Mutations in a minibinder modelled against a HEPN domain-containing protein

The target is a HEPN domain-containing protein.

Target sequence: MKRQHFLRKLYREGKIQIVEPSLQIQEAYRKKSESYLTSAKILLENKRLEETVSMAYYSMYYMVLALLFKTGIKCENHSGAMMLLEHLYGLDNCRIVAAKKDRIDKQYYVDFAITAEEVHDSIEEAEAFCADLYDFMERLHQGDISRLREEAVRLLDGPDE

Starting binder sequence: MTPKEKFVKQIVMAFEEYKEERKKIFEYAKENGLSKSELQELYEFDDDDFQAGVEAVISPYFNQ

Folding the sequences together gives this model.
Amino acid sequence: MKRQHFLRKLYREGKIQIVEPSLQIQEAYRKKSESYLTSAKILLENKRLEETVSMAYYSMYYMVLALLFKTGIKCENHSGAMMLLEHLYGLDNCRIVAAKKDRIDKQYYVDFAITAEEVHDSIEEAEAFCADLYDFMERLHQGDISRLREEAVRLLDGPDE
Amino acid sequence: MTPKEKFVKQIVMAFEEYKEERKKIFEYAKENGLSKSELQELYEFDDDDFQAGVEAVISPYFNQ
């Protein structure tokens, strides 16, 4: 399935919605992202490597949701959120796509080894990604938000080819 | 047991329940000859319940 068709499918199904921008919801998801990052560090201290990778990934995902809600977009699909990051905001999504794949590979394919070094790197990558994304959303002016919402309608509510 | 130790134990338990569901999905995929990408789609559908279970542990720990 082409990526543009996937986003439009999610929109038609109600899994992506254009809603009112909300700083309150954005802040709630930013705090949730921090909680998951702190959880990852606690789990690493307790040598829970697989659990740490998942919490680091979720910290990244919830920071993406914070950006979405600041600009009035609700998304209930992980891949949809990552595609929006690239196709709407013009941001590189390779780090969070890789983190999602790493989580899946390490949890479900028994031939994957996991090391404490890899897990520590996952936390550092999540921290860097979240910091970059927070900086991006804090630089958005009201005019940027209005422009992004207009682009979202064109991206999501356009005719299929 | 300390609050942190209880927190870690509860996350581990949520992960163990999640792994049991993943085993069922993997066996289904194996029995039906699903591709790696089809299996990944099934895992993504299952992920919502896992997130809810983890959130039920994380939220109280940080909101107390």

All structures and binding effects described here are predicted by computation, and none has been measured.

Step 1, p.Phe45Ile in the binder's second helix, improves predicted binding. Neither side chain holds a steady contact with the target, so the contacts do not explain the gain. The mutant becomes the template, the best design so far, against which new mutations are compared.

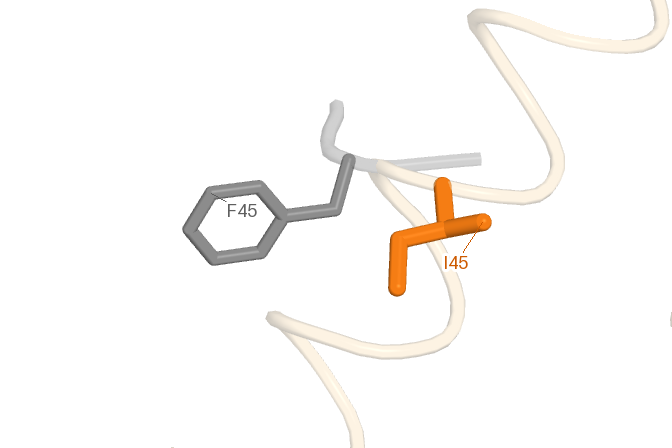
The p.Phe45Ile site, with the old side chain gray and the new one orange; target residues, blue in close-ups, are too distant to appear. In every panel, a dashed line is a polar contact in that particular model; a bond that most other predictions lack is treated as absent in the text.

In step 2, p.Gln51Trp in the same helix is predicted to be harmful. Glutamine packs against target Tyr58 and hydrogen-bonds to target Tyr62 and His78. Tryptophan lies against target Tyr36, Ser54, Met55 and Tyr58 and hydrogen-bonds to Tyr58, but loses the original polar links, which appear to matter more than broader packing. Gln51 stays.

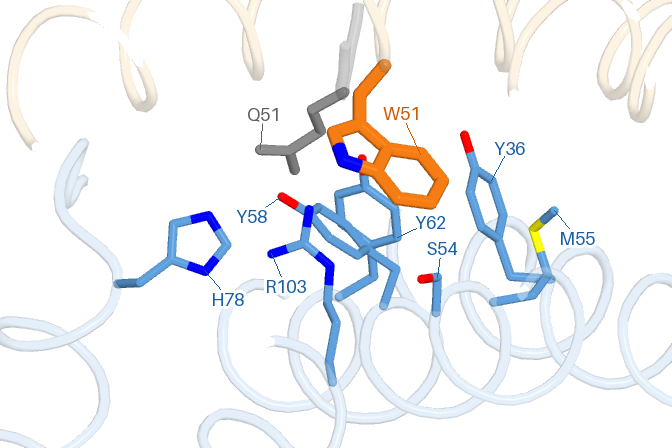
p.Gln51Trp with target Tyr36, Tyr58, Tyr62 and His78.

Step 3, p.Tyr61Glu, scores far below the template and is discarded. The binder's tyrosine only grazes target Ile42, yet with glutamate the complex cannot be modelled with confidence. So faint a contact does not account for a loss this large.

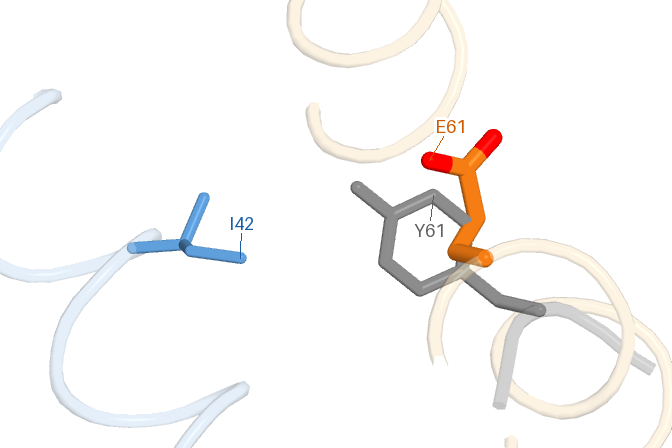
p.Tyr61Glu with target Ile42.

With p.Lys19Asp in the binder's first helix, step 4 is expected to give a weaker binder. Lysine forms a salt bridge with target Glu50, whereas the short, negative aspartate finds no lasting partner. Losing that charge pair is the likely cost, despite a new bridge from binder Lys36 to target Asp105. Lys19 is retained.

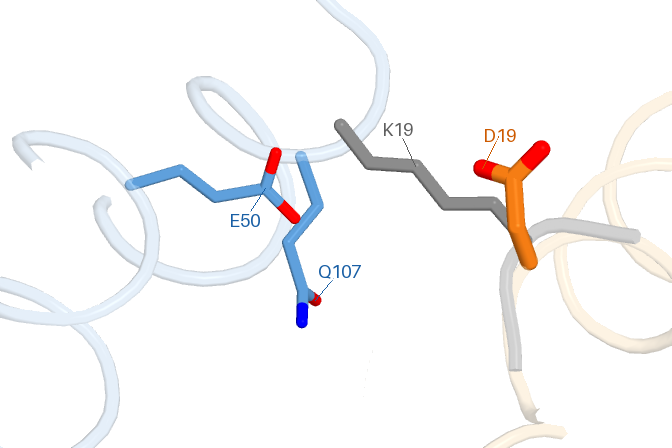
p.Lys19Asp with target Glu50 and Gln107.

Step 5, p.Phe62His near the binder's C-terminus, leaves predicted binding essentially unchanged. Both rings rest on target Ser35 and Thr38, and histidine adds hydrogen bonds to target Ser39 and the Ser35 backbone. These bring no net gain, perhaps because polar groups must shed water to form them. The template keeps Phe62.

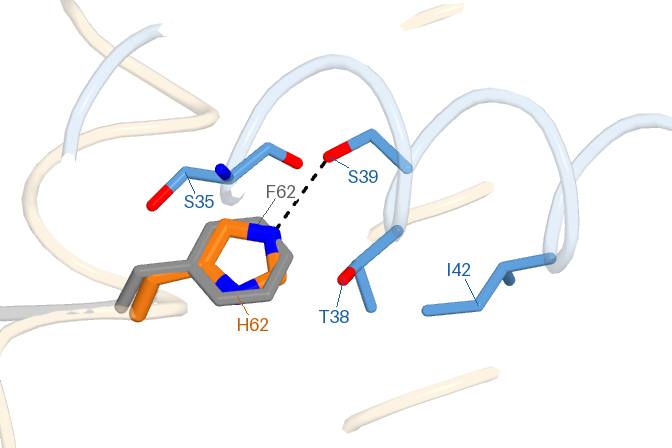
p.Phe62His with target Ser35, Thr38 and Ser39.

In step 6, p.Tyr61Trp reduces predicted binding and is dropped. The larger ring gives up tyrosine's marginal contact with target Ile42 and makes no steady replacement. As with glutamate, the contacts say little about why tyrosine is preferred.

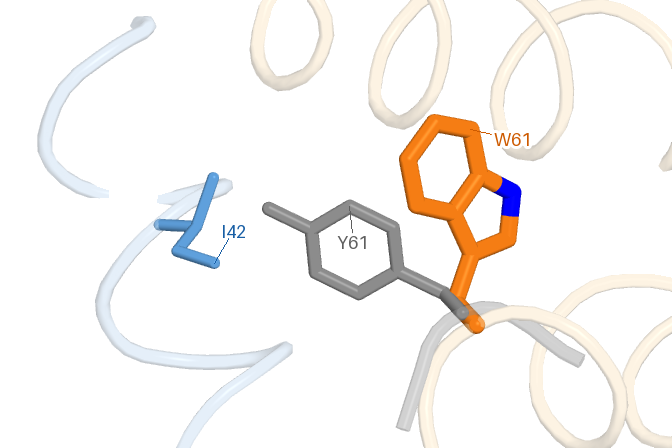
p.Tyr61Trp with target Ile42.

Step 7 introduces p.Phe15Ile in the first helix, and the modelled interface deteriorates sharply. Phenylalanine spreads across target Glu50, Glu51, Ser54 and Gln107, while isoleucine reaches only Glu51. Binder Ile11 and Tyr18 also lose contacts. A short, branched side chain probably cannot span this surface as a ring does, and the mutation is rejected.

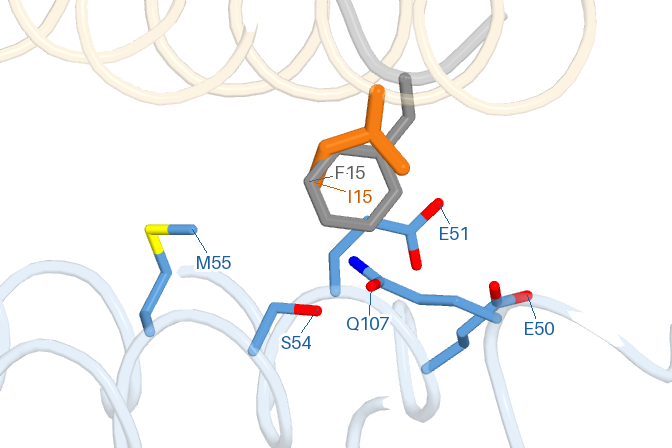
p.Phe15Ile with target Glu50, Glu51, Ser54 and Gln107.

Step 8, p.Asp47Glu in the second helix, scores about level with the template. In this comparison aspartate hydrogen-bonds to target Tyr108, while the longer glutamate hydrogen-bonds to target Tyr58 and forms a salt bridge with target Arg103. The exchange of polar partners seems roughly even, and Asp47 remains.

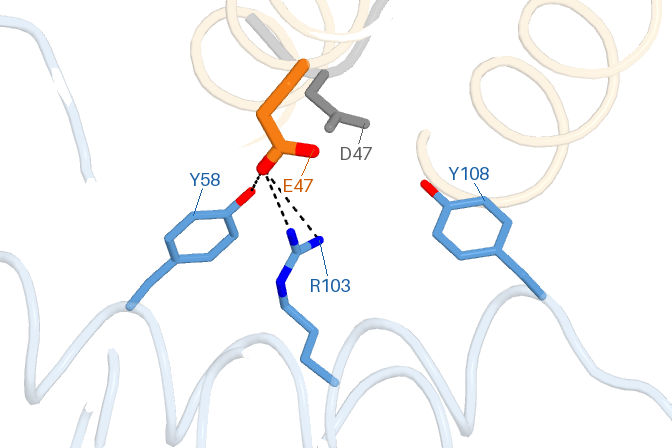
p.Asp47Glu with target Tyr58, Arg103 and Tyr108.

In step 9, p.Val54Pro is predicted to be very harmful and is discarded. Valine packs against target Tyr36 and Met55, but the proline mutant has no reliably modelled binding position. Proline lacks the backbone hydrogen that a helix needs, so it plausibly distorts the second helix where it meets the target.

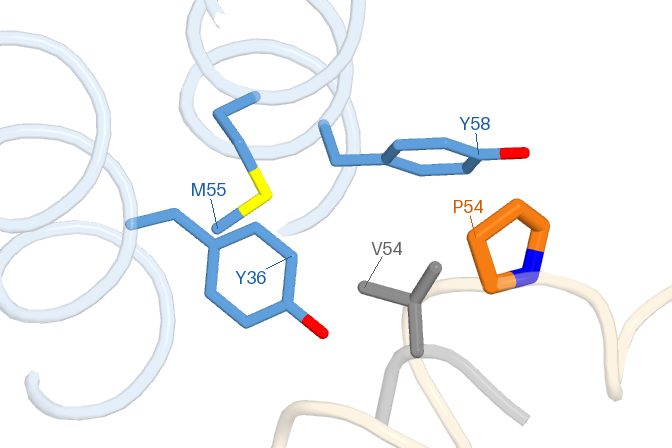
p.Val54Pro with target Tyr36, Met55 and Tyr58.

With p.Glu55Asp in step 10, the modelled interface improves. Aspartate no longer packs against target Lys32, but preserves glutamate's salt bridge to it and the hydrogen bond to target Tyr36, and adds a bond from its own backbone to Tyr36. Binder Phe50, Gln51 and Ile58 gain packing, although binder Tyr18 lets go of target Tyr108. The shorter acid may let the second helix sit closer. This mutant becomes the template.

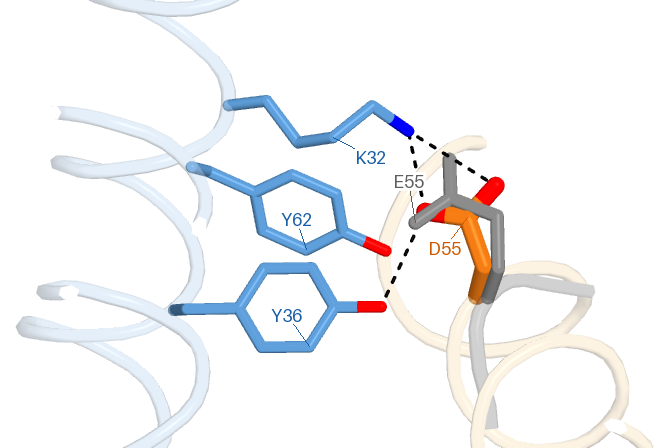
p.Glu55Asp with target Lys32, Tyr36 and Tyr62.

Step 11, p.Phe15Tyr, is expected to yield a stronger binder. The ring still covers target Glu50, Glu51 and Gln107, and its new hydroxyl hydrogen-bonds to Glu50. Elsewhere, binder Ser59 gains a hydrogen bond to target Lys32, while binder Gln51 and Val54 lose some packing. A ring with a polar tip appears to suit this acidic patch, and Tyr15 joins the template.

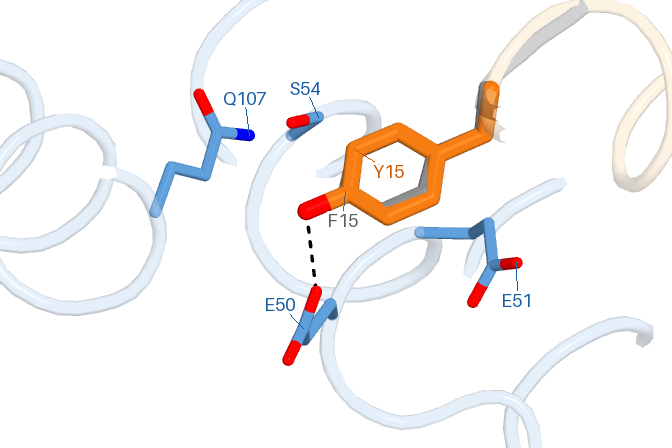
p.Phe15Tyr with target Glu50, Glu51, Ser54 and Gln107.

Step 12, p.Phe62Tyr, scores below the template and is not kept. Tyrosine retains the packing on target Ser35 and Thr38 and hydrogen-bonds to the side chain and backbone of target Ser39, but binder Ile58 loses contact with Ser35. The longer ring may crowd this site, and extra hydrogen bonds again bring no predicted benefit.

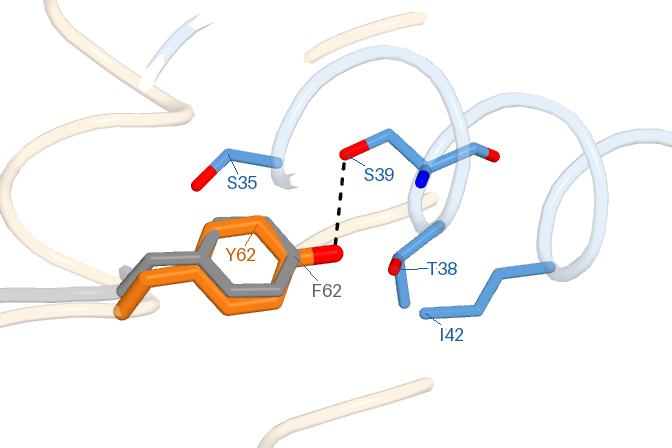
p.Phe62Tyr with target Ser35, Thr38 and Ser39.

In step 13, p.Phe62Leu lowers predicted binding and is set aside. Leucine meets the same target residues as phenylalanine, Ser35 and Thr38, but hydrogen bonds are lost from binder Asp55 to target Tyr36 and from binder Ser59 to target Lys32. A flat ring may seat this end of the helix better.

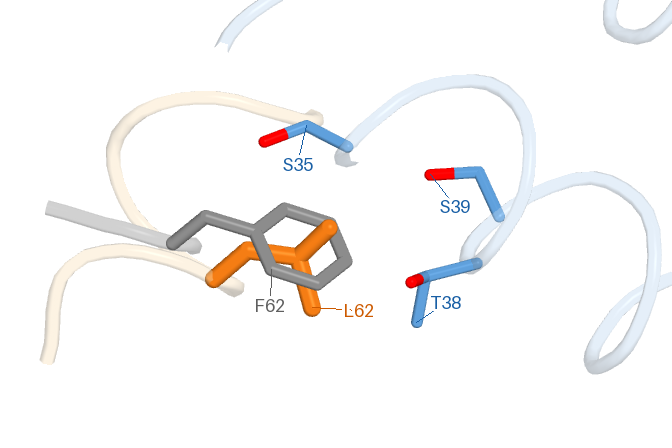
p.Phe62Leu with target Ser35, Thr38 and Ser39.

Step 14, p.Phe62Lys, is expected to give a much weaker binder. Packing on target Ser35 and Thr38 gives way to glancing contacts with target Lys31, Lys32 and Ser35. Placing a positive charge beside those lysines probably compounds the loss of the ring. The template is unaltered.

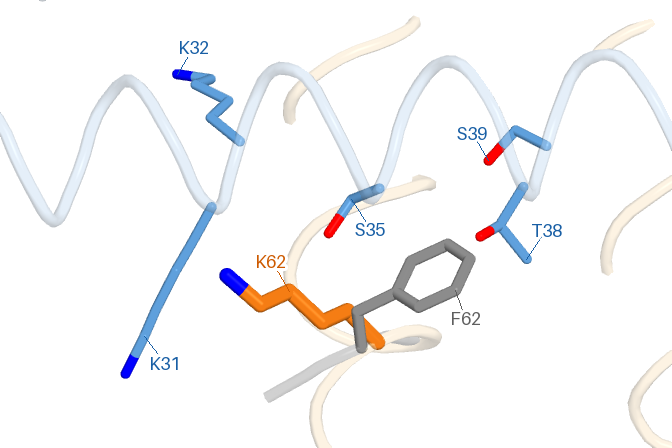
p.Phe62Lys with target Lys31, Lys32, Ser35 and Thr38.

For p.Phe62Val in step 15, the modelled interface deteriorates. Valine touches target Ser35 but no longer Thr38, and the bond from binder Ser59 to target Lys32 disappears. It seems too small to replace the ring, so Phe62 stays.

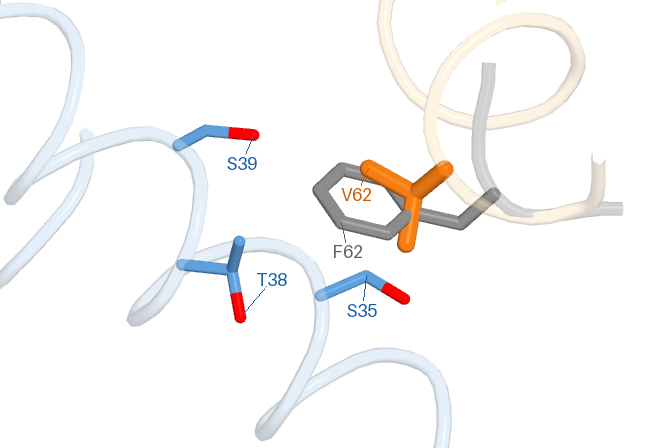
p.Phe62Val with target Ser35, Thr38 and Ser39.

In step 16, p.Ile58Phe greatly reduces predicted binding and is rejected. Both side chains contact target Ser35, Tyr36 and Ser39, but with phenylalanine the binder shifts on the target. The backbone of binder Asp55 loses its bond to Tyr36, and binder Ile11 and Arg22 lose packing. The ring is probably too bulky for this space.

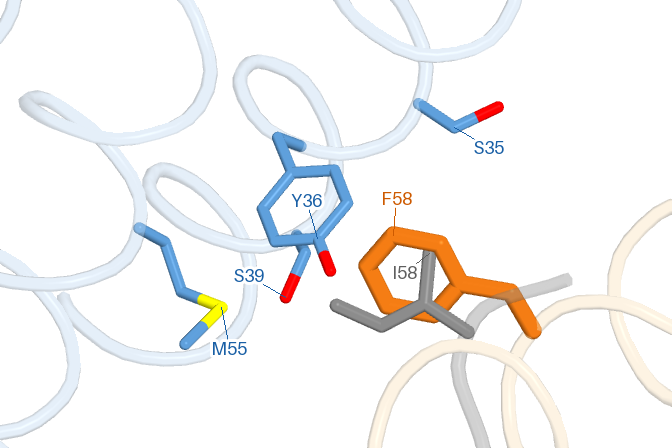
p.Ile58Phe with target Ser35, Tyr36, Ser39 and Met55.

Step 17, p.Gln51Met, is predicted to be harmful and is not adopted. Methionine packs against target Tyr58, Tyr61, Tyr62 and His78, and its backbone bonds to target Tyr36, but glutamine's hydrogen bonds to Tyr62 and His78 are gone. Packing in the first helix also thins. As with tryptophan, more nonpolar contact apparently fails to replace the amide.

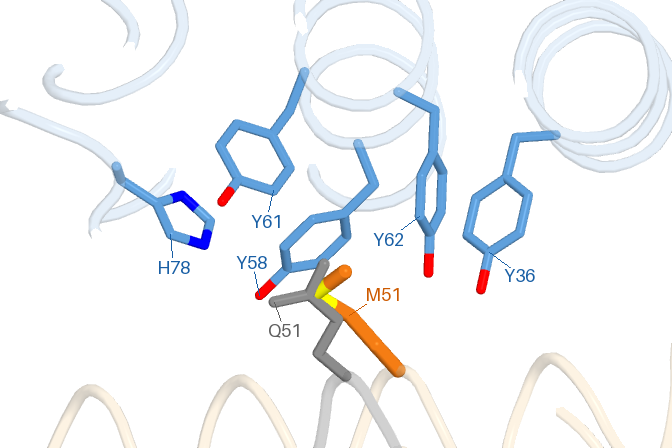
p.Gln51Met with target Tyr36, Tyr58, Tyr61, Tyr62 and His78.

The best design overall carries p.Phe15Tyr + p.Phe45Ile + p.Glu55Asp. It is expected to be a much stronger binder than the starting design, and its interface is modelled with confidence.

Final binder sequence: MTPKEKFVKQIVMAYEEYKEERKKIFEYAKENGLSKSELQELYEIDDDDFQAGVDAVISPYFNQ

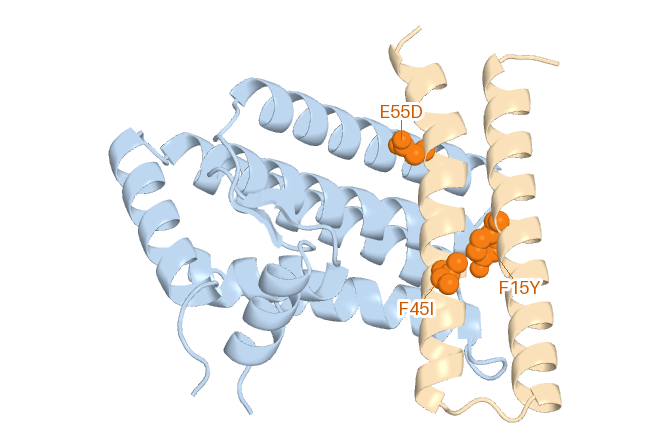
The final complex, with the target pale blue, the binder pale orange and the side chains that differ from the start as orange spheres.

Against this target, the predictions favor a first helix with an aromatic ring at position 15, preferably tyrosine, and a positive residue at 19, both engaging target Glu50. In the second helix they favor either acid at 47 near target Arg103, glutamine at 51 for target Tyr62 and His78, and aspartate at 55 for target Lys32 and Tyr36. Compact hydrophobic residues suit 54 and 58, and phenylalanine or histidine suits 62, over target Ser35 and Thr38. Ile45 and Tyr61 are also preferred, for reasons the contacts leave open. The predictions disfavor losing the ring at 15, an acid at 19, trading hydrogen bonds for packing at 51, proline at 54, extra bulk at 58, and tyrosine, aliphatic residues or especially lysine at 62.